# Minibinder substitutions against protein lgg

A leucine in a loop of the target, protein lgg, lay against side chains from two strands of the starting minibinder, with nonpolar and basic residues nearby. Nothing here was measured in the laboratory: all structures and binding outcomes are computed predictions.

Target sequence: MAFSGYIPTFKERHSFAARAKDASEARQQQPNKIPVVIERFEGEKYLPLLDRCKFLVPDHITIAELMQIVRRRLQLHPDQTFFLLVNEKSMVSNSMNMYQLYQQEADQDGFLYMVYTSQPAFGSIK

Starting binder, 82 residues: MSELLKKVREKVKEYIEEGDISGDFKLRIAEEIEFEDYTQLVVYLVDKNGEGSYIVIRVDDKEELEELKKELEEIEEEQEEQ

Co-folded model of the target and the binder:
Amino acid sequence: MAFSGYIPTFKERHSFAARAKDASEARQQQPNKIPVVIERFEGEKYLPLLDRCKFLVPDHITIAELMQIVRRRLQLHPDQTFFLLVNEKSMVSNSMNMYQLYQQEADQDGFLYMVYTSQPAFGSIK
Amino acid sequence: MSELLKKVREKVKEYIEEGDISGDFKLRIAEEIEFEDYTQLVVYLVDKNGEGSYIVIRVDDKEELEELKKELEEIEEEQEEQ
């Protein structure tokens, strides 16, 4: 481990207006896909950064399936710990599909936000 | 120009074509993490409007990594002169 400076989040890198336009255009062009932003948890020390953060995800796949796609894209060893959180919340049913999740958790800008981590991301959970 | 820098330039071109950043941008090395089999380098891009994107490069050859870092640092220095 040599150096890790600050990498601004998607919301910090793009104005609300730009994000809203981007999500709206993506949904218009591919209405059966969900625009998702997947980012590394800010305190993460062991997992690599994804090569992109914006994804269009088929609305029928489950959270469990998305987790496997992300693990594969990160090229994680099968026994590496990996958690995917929605809106920084720890518990969402792995059987819920992206359509259901989007209806419940989409941001006001039209993106669904997720973070990934190697540690239980419950430090502030009561 | 190294092969890795060519990949960086190709990704920058993609971002500009997609409208994620403008062609008037600056770059910096934002992260370097050594993993068991490779090093991951992250280059952060920001345009004059404050729009930003990043590029992730995995490098398993330390000499290629150092060459890329030198090339990027030269670009950073040139940006400071403008």

That leucine was target L49. The binder's sheet covered it together with target I7 and P8, while binder strand 3 paired with the backbone of target R13. Each round made substitutions in the parent sequence, meaning the best design up to that point.

Round 1. E32M replaced a strand 1 glutamate that touched target A2 and paired with the F3 backbone, and E51I replaced a strand 3 glutamate hydrogen-bonded to target H14. The binder bearing both was predicted to underperform the parent sequence by a wide margin. No reliable bound structure emerged. Isoleucine cannot make a side-chain hydrogen bond to the histidine, a plausible cost, though either substitution could have been responsible.

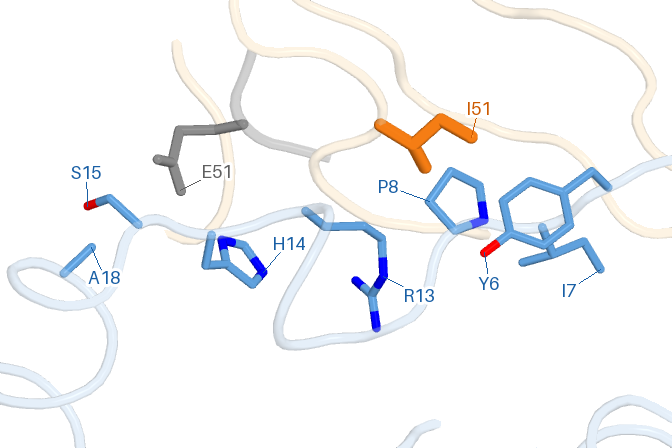
E51I overlaid on the parent's pose near target R13, H14 and S15, with the old side chain gray, the new one orange and target residues blue. The close-ups each come from a single predicted structure, whose polar contacts are dashed; the text goes by what most predictions agree on, which may be fewer bonds.

Round 2. E32D shortened the same strand 1 glutamate, and Q40G removed a strand 2 side chain that lay against target P48 and L49 and hydrogen-bonded to the L49 backbone. I'd call the pair a heavy loser for predicted binding. The binder could not be placed with confidence. Glycine gives up those side-chain contacts and tends to destabilize strands, which may have contributed.

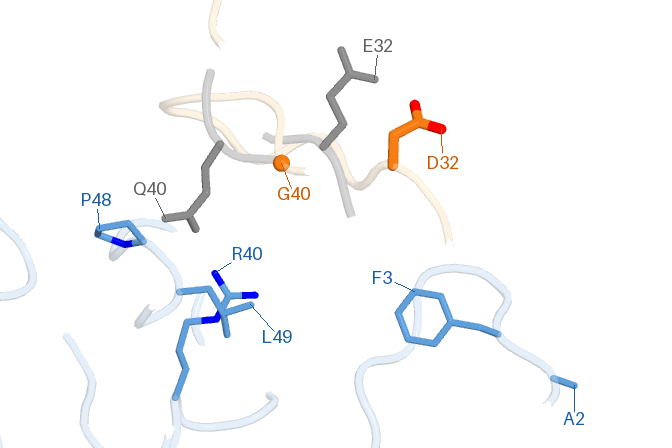
Q40G and E32D with target A2, F3, P48 and L49.

Round 3. S53D and Y54W altered strand 3, where the serine grazed target R13 and the tyrosine rested on target R13 and L49, hydrogen-bonding to the L50 backbone. As far as modelled binding went, the pair was severely detrimental. Its pose was uncertain. Tryptophan may have been too bulky, or aspartate poorly suited to the strand.

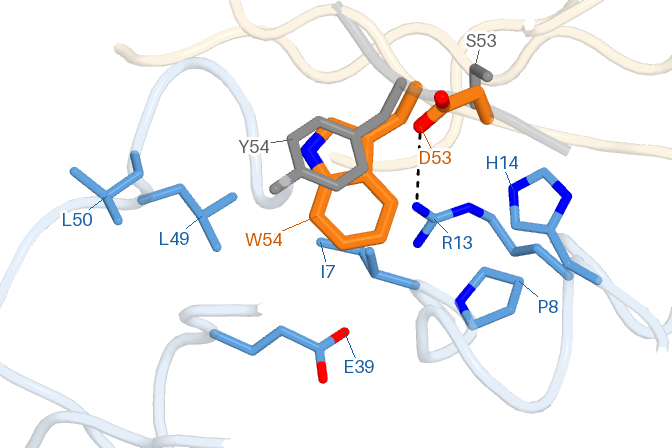
Y54W and S53D with target R13, L49 and L50.

Round 4. A30I enlarged a strand 1 alanine that touched target I7 and paired with the G5 backbone, while Y44L replaced a strand 2 tyrosine lying on target P8 and R13. This binder was predicted to outbind the parent sequence and took its place. Binder I30 kept the contact with I7 but not G5, and L44 touched only P8. Elsewhere, binder E18 gained a salt bridge to target R52 and binder I33 reached L49, while binder R28, E31 and V42 lost their links to target Y6, R40 and L49, respectively. A better nonpolar fit may have outweighed those losses.

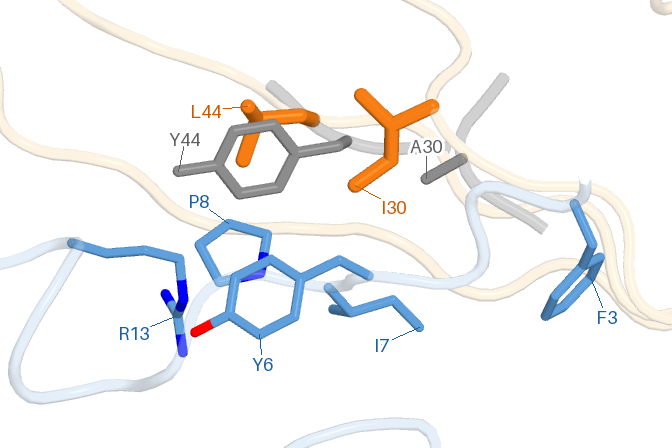
A30I and Y44L with target I7, P8 and R13.

Round 5. K6R and K13E changed two helix 1 lysines that had no lasting contact with the target. They yielded a binder expected to grip about as firmly as the parent sequence, which was retained. Neither new residue engaged the target, probably explaining the indifference.

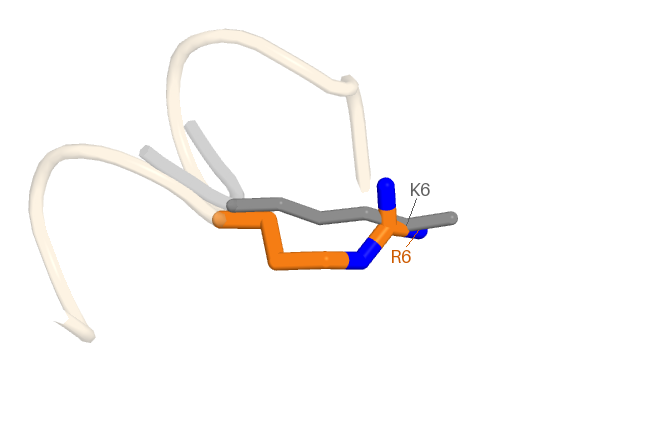
K6R, with no target residue near enough to be drawn.

Round 6. D20N neutralized a loop aspartate that formed a salt bridge with target K54 close to the like-charged D22. E51F replaced the glutamate now bonded to target H14 and the S15 backbone. The binder bearing both fell far below the parent sequence in predicted binding, and no dependable pose was found. Removing two carboxylates with polar partners was a likely cause.

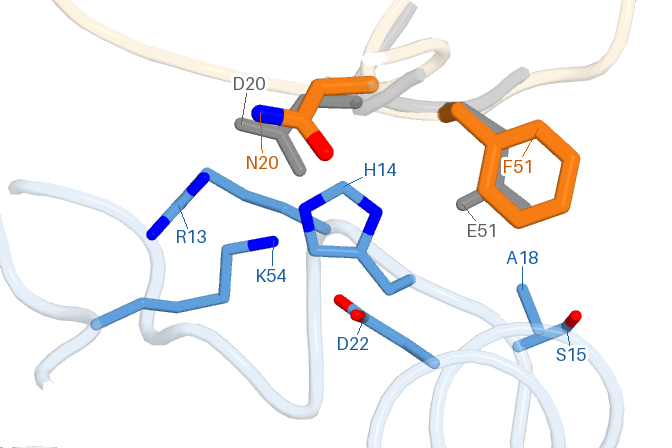
E51F and D20N overlaid on the parent's pose near target H14, S15, D22 and K54.

Round 7. D20E lengthened the aspartate paired with target K54, and S53D replaced the serine brushing target R13 and H14. I'd call this pair a loser for computed binding. Binder E20 kept its salt bridge, still near target D22, and binder D53 gained one with R13, while binder V42 shifted from target I7 to L49. These contacts did not readily explain the decline.

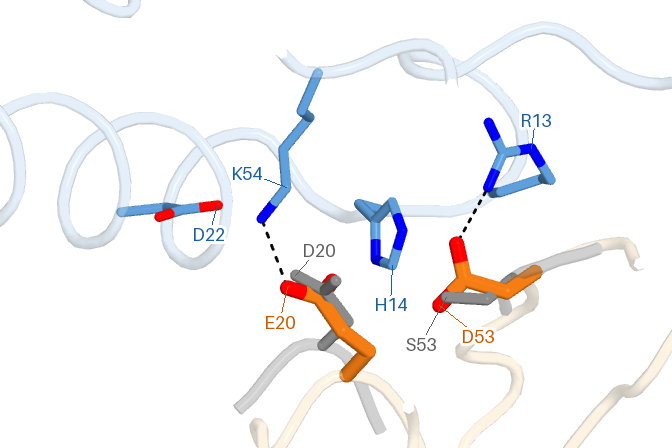
D20E and S53D with target R13, H14, D22 and K54.

Round 8. E31A trimmed a strand 1 glutamate lying against target G5 and I7, and G52A added a methyl group to a strand 3 glycine whose backbone bonded to target R13 and H14. The binder with both outbound the parent sequence in the prediction and became the new parent. Binder A31 still touched I7, although binder V42 no longer did, and A52 kept the backbone bonds while settling against R13. Added packing and a stiffer backbone may have helped, but neither substitution was tested alone.

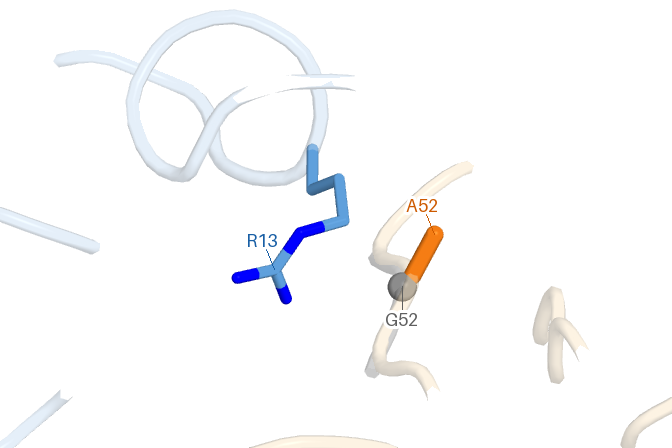
G52A beside target R13.

Round 9. S53E replaced the serine skimming target R13 and H14, and Y54T removed the ring resting on target I7 and R13. The resulting binder was modelled to grip about as firmly as the parent sequence and was not kept. Binder E53 formed a salt bridge with R13 and a hydrogen bond with H14, whereas T54 hardly reached the target. Binder R58 gained a bond to target Q75, and binder V56 left target D51. Polar gains may have offset lost packing.

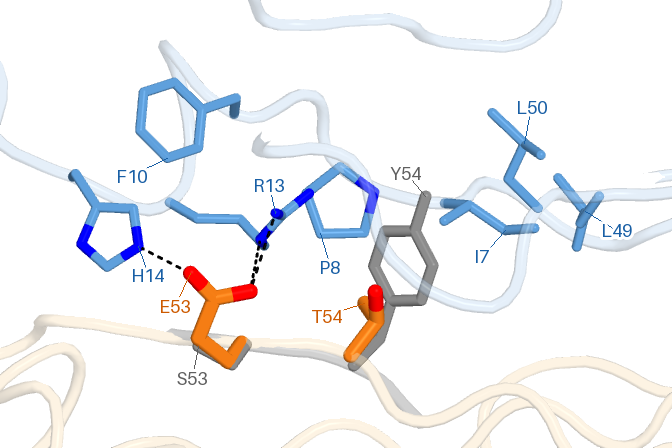
Y54T and S53E with target I7, R13 and H14.

Round 10. Y15E replaced a helix 1 tyrosine in glancing contact with target D51, and E32P replaced a glutamate that by now had no steady partner. The binder bearing them was predicted to underperform the parent sequence. Neither new residue held a target contact. Binder A31 lost target I7, although binder V42 gained it and Y54 reached target L49. Proline may have distorted strand 1.

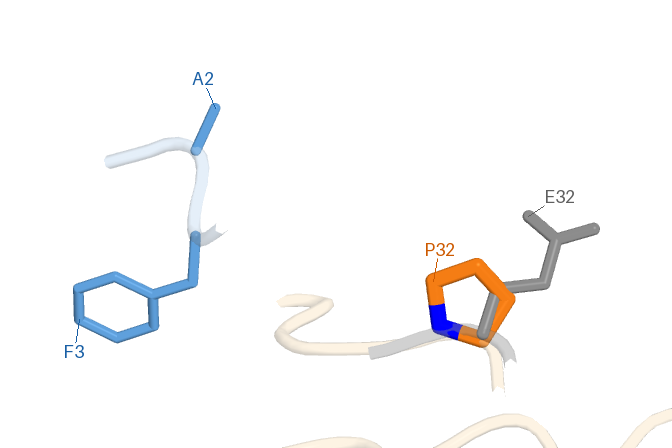
E32P with target A2 and F3.

Round 11. E34L changed a strand 1 glutamate without a stable target contact, and R58Q changed a strand 3 arginine that only grazed target Q75. I'd call the pair neutral for predicted binding, and the parent sequence stayed. Binder L34 met target A2, while Q58 had no regular partner, suggesting that both positions were peripheral.

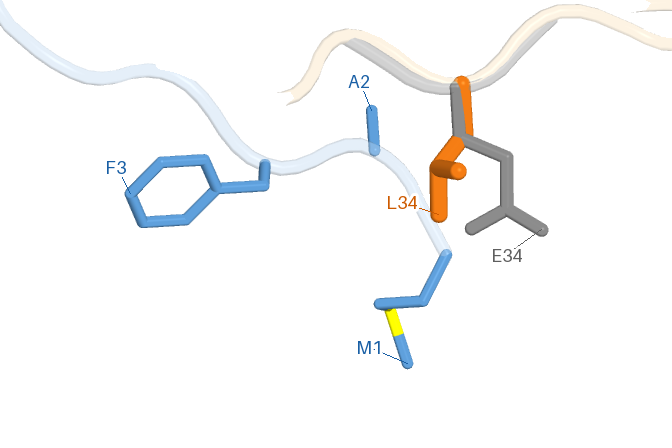
E34L with target M1, A2 and F3.

Round 12. Q40Y replaced the glutamine holding target P48 and L49, and Y54N replaced the tyrosine on target I7 and R13. For computed binding, the combination was strongly detrimental. No trustworthy pose remained. Since the binder had tolerated losing the Y54 ring in round 9, albeit alongside S53E, I suspected the loss of glutamine's bond to the target backbone.

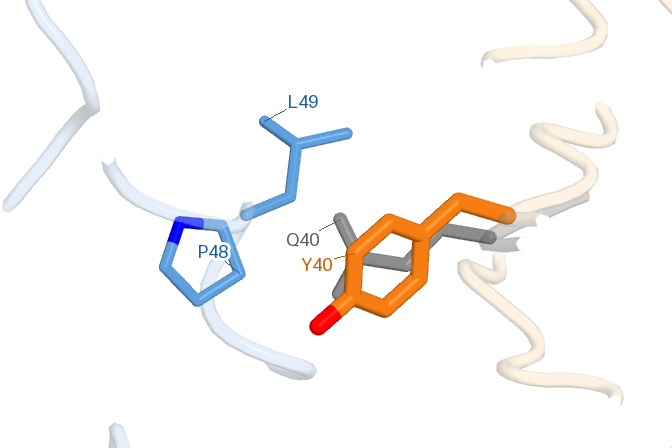
Q40Y overlaid on the parent's pose near target P48 and L49.

Round 13. Y54E and V56H changed neighbors on one face of strand 3, the tyrosine touching target I7 and R13 and the valine touching target L49 and D51. This binder was predicted to underperform the parent sequence badly. Its placement was unresolved. Burying charged or polar groups against the target's I7 and L49 was probably costly.

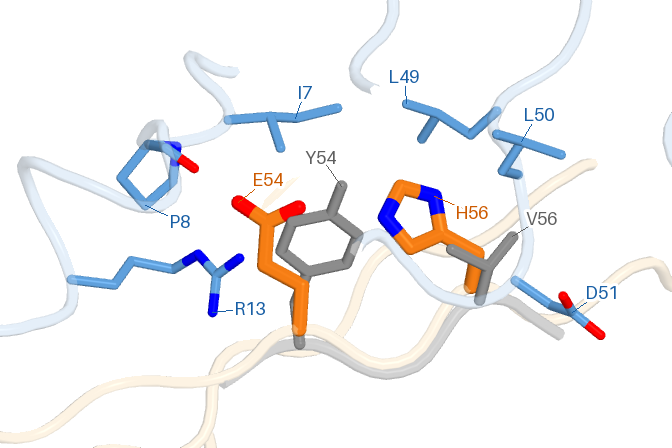
V56H and Y54E overlaid on the parent's pose near target I7, R13, L49 and D51.

Round 14. E32L replaced an unengaged strand 1 glutamate, and Q40I replaced the glutamine bonded to the target L49 backbone. They yielded a binder expected to grip far less firmly than the parent sequence. It had no convincing pose. Isoleucine offers nonpolar surface but cannot reproduce the amide's hydrogen bond, which seemed the likelier problem.

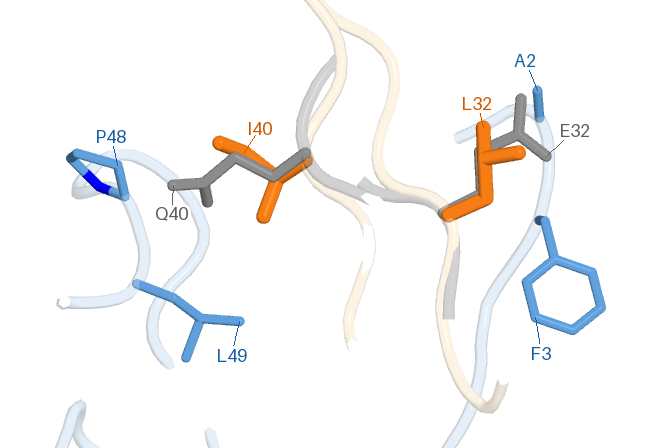
Q40I and E32L overlaid on the parent's pose near target A2, F3, P48 and L49.

Round 15. Q40I, at the glutamine on target P48 and L49, was paired with G50Q, at a strand 3 glycine that scarcely touched target R13. The modelled grip was much weaker than that of the parent sequence, with no reliable pose. Two large losses sharing Q40I pointed toward the glutamine's importance without isolating it.

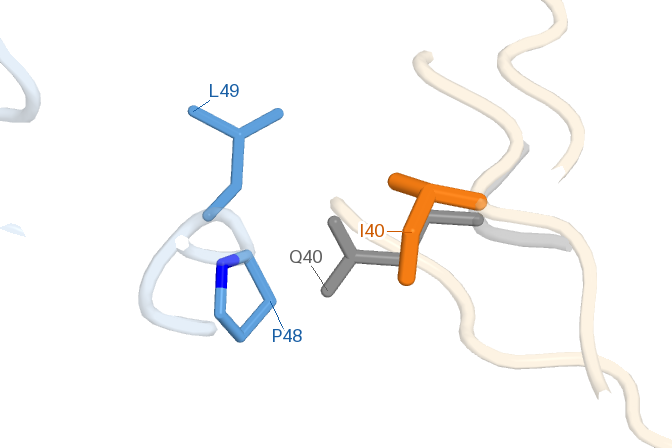
Q40I overlaid on the parent's pose near target P48 and L49.

Round 16. A31K and I33L changed strand 1 residues resting on target I7 and L49, respectively. The binder bearing them was predicted to perform like the parent sequence and was not carried forward. Both contacts survived, and binder K31 added a hydrogen bond to the target G5 backbone. Binder V42 also regained target I7, and binder R58 bonded to target Q75. Preserved packing apparently mattered more than the additions.

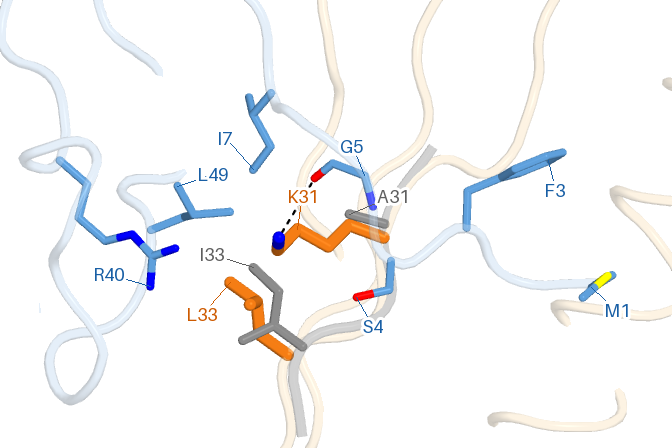
A31K and I33L with target G5, I7 and L49.

Round 17. D20K reversed the charge facing target K54, and E51D shortened the glutamate hydrogen-bonded to target H14 and S15. I'd call the pair a major loser for predicted binding. Binder K20 made no lasting contact, binder D51 only brushed target R13 and H14, and binder E18 lost its bridge to target R52. Charge repulsion and insufficient reach were both plausible causes.

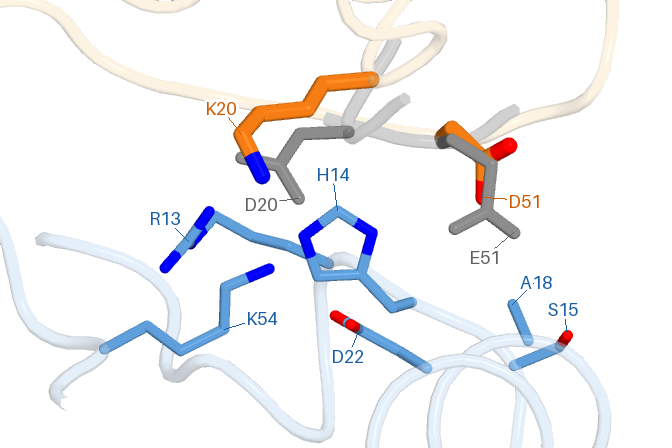
E51D and D20K with target H14, S15, D22 and K54.

Round 18. I33Q put an amide in place of the isoleucine on target L49, and E51R reversed the charge beside target H14 and S15. As far as computed binding went, this was highly detrimental. Binder Q33 traded L49 for hydrogen bonds to target R40 and the K45 backbone, and R51 merely grazed target R13. Binder E18 lost target R52, A31 lost target I7, and A52 lost its backbone pairing with R13. Such scattered losses suggested that the whole interface had loosened.

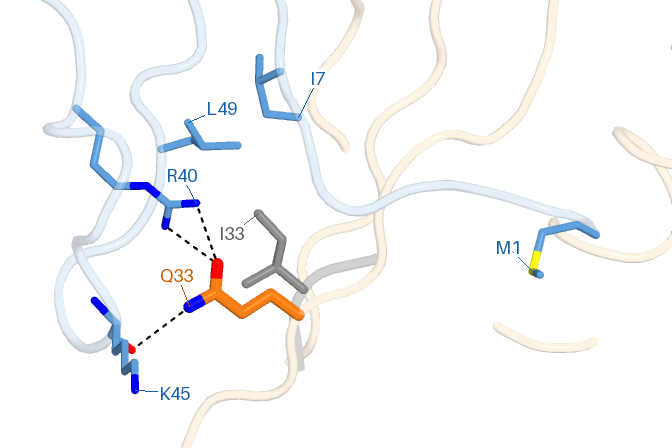
I33Q with target R40, K45 and L49.

The best design came from round 8 and carried A30I, E31A, Y44L and G52A. It was predicted to bind far better than the starting binder, with a confidently modelled interface.

Final sequence: MSELLKKVREKVKEYIEEGDISGDFKLRIIAEIEFEDYTQLVVLLVDKNGEASYIVIRVDDKEELEELKKELEEIEEEQEEQ

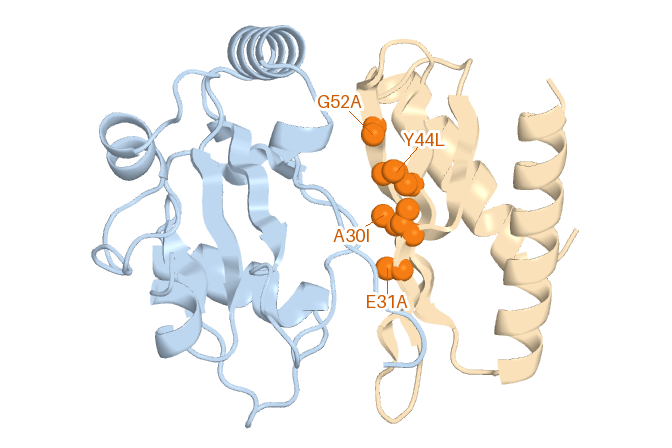
The final complex, with the target pale blue, the binder pale orange and side chains that differ from the start as orange spheres.

The predictions favored a nonpolar sheet face over target I7 and L47 to L49. Binder I30, A31 and Y54 covered I7, binder I33 and V56 covered L49, and binder F35 lay on L47 and P48. Lysine at binder position 31 with leucine at 33 was tolerated, as was threonine at 54 with glutamate at 53.

Around that patch, they favored well-placed polar groups: glutamine at binder position 40 for the target L49 backbone, glutamate at 51 for target H14 and S15, and alanine at 52, its backbone paired with target R13. Acidic residues met the basic edge, with binder E14 and E18 on target R52 and binder D20 on target K54.

They disfavored designs that replaced binder Q40, E51 or D20, put aspartate at 53 or proline at 32, or made 54 and 56 polar together. All substitutions came in pairs, so these single-position preferences remain inferences, best supported for Q40 and E51, where every variant tried accompanied a large predicted loss.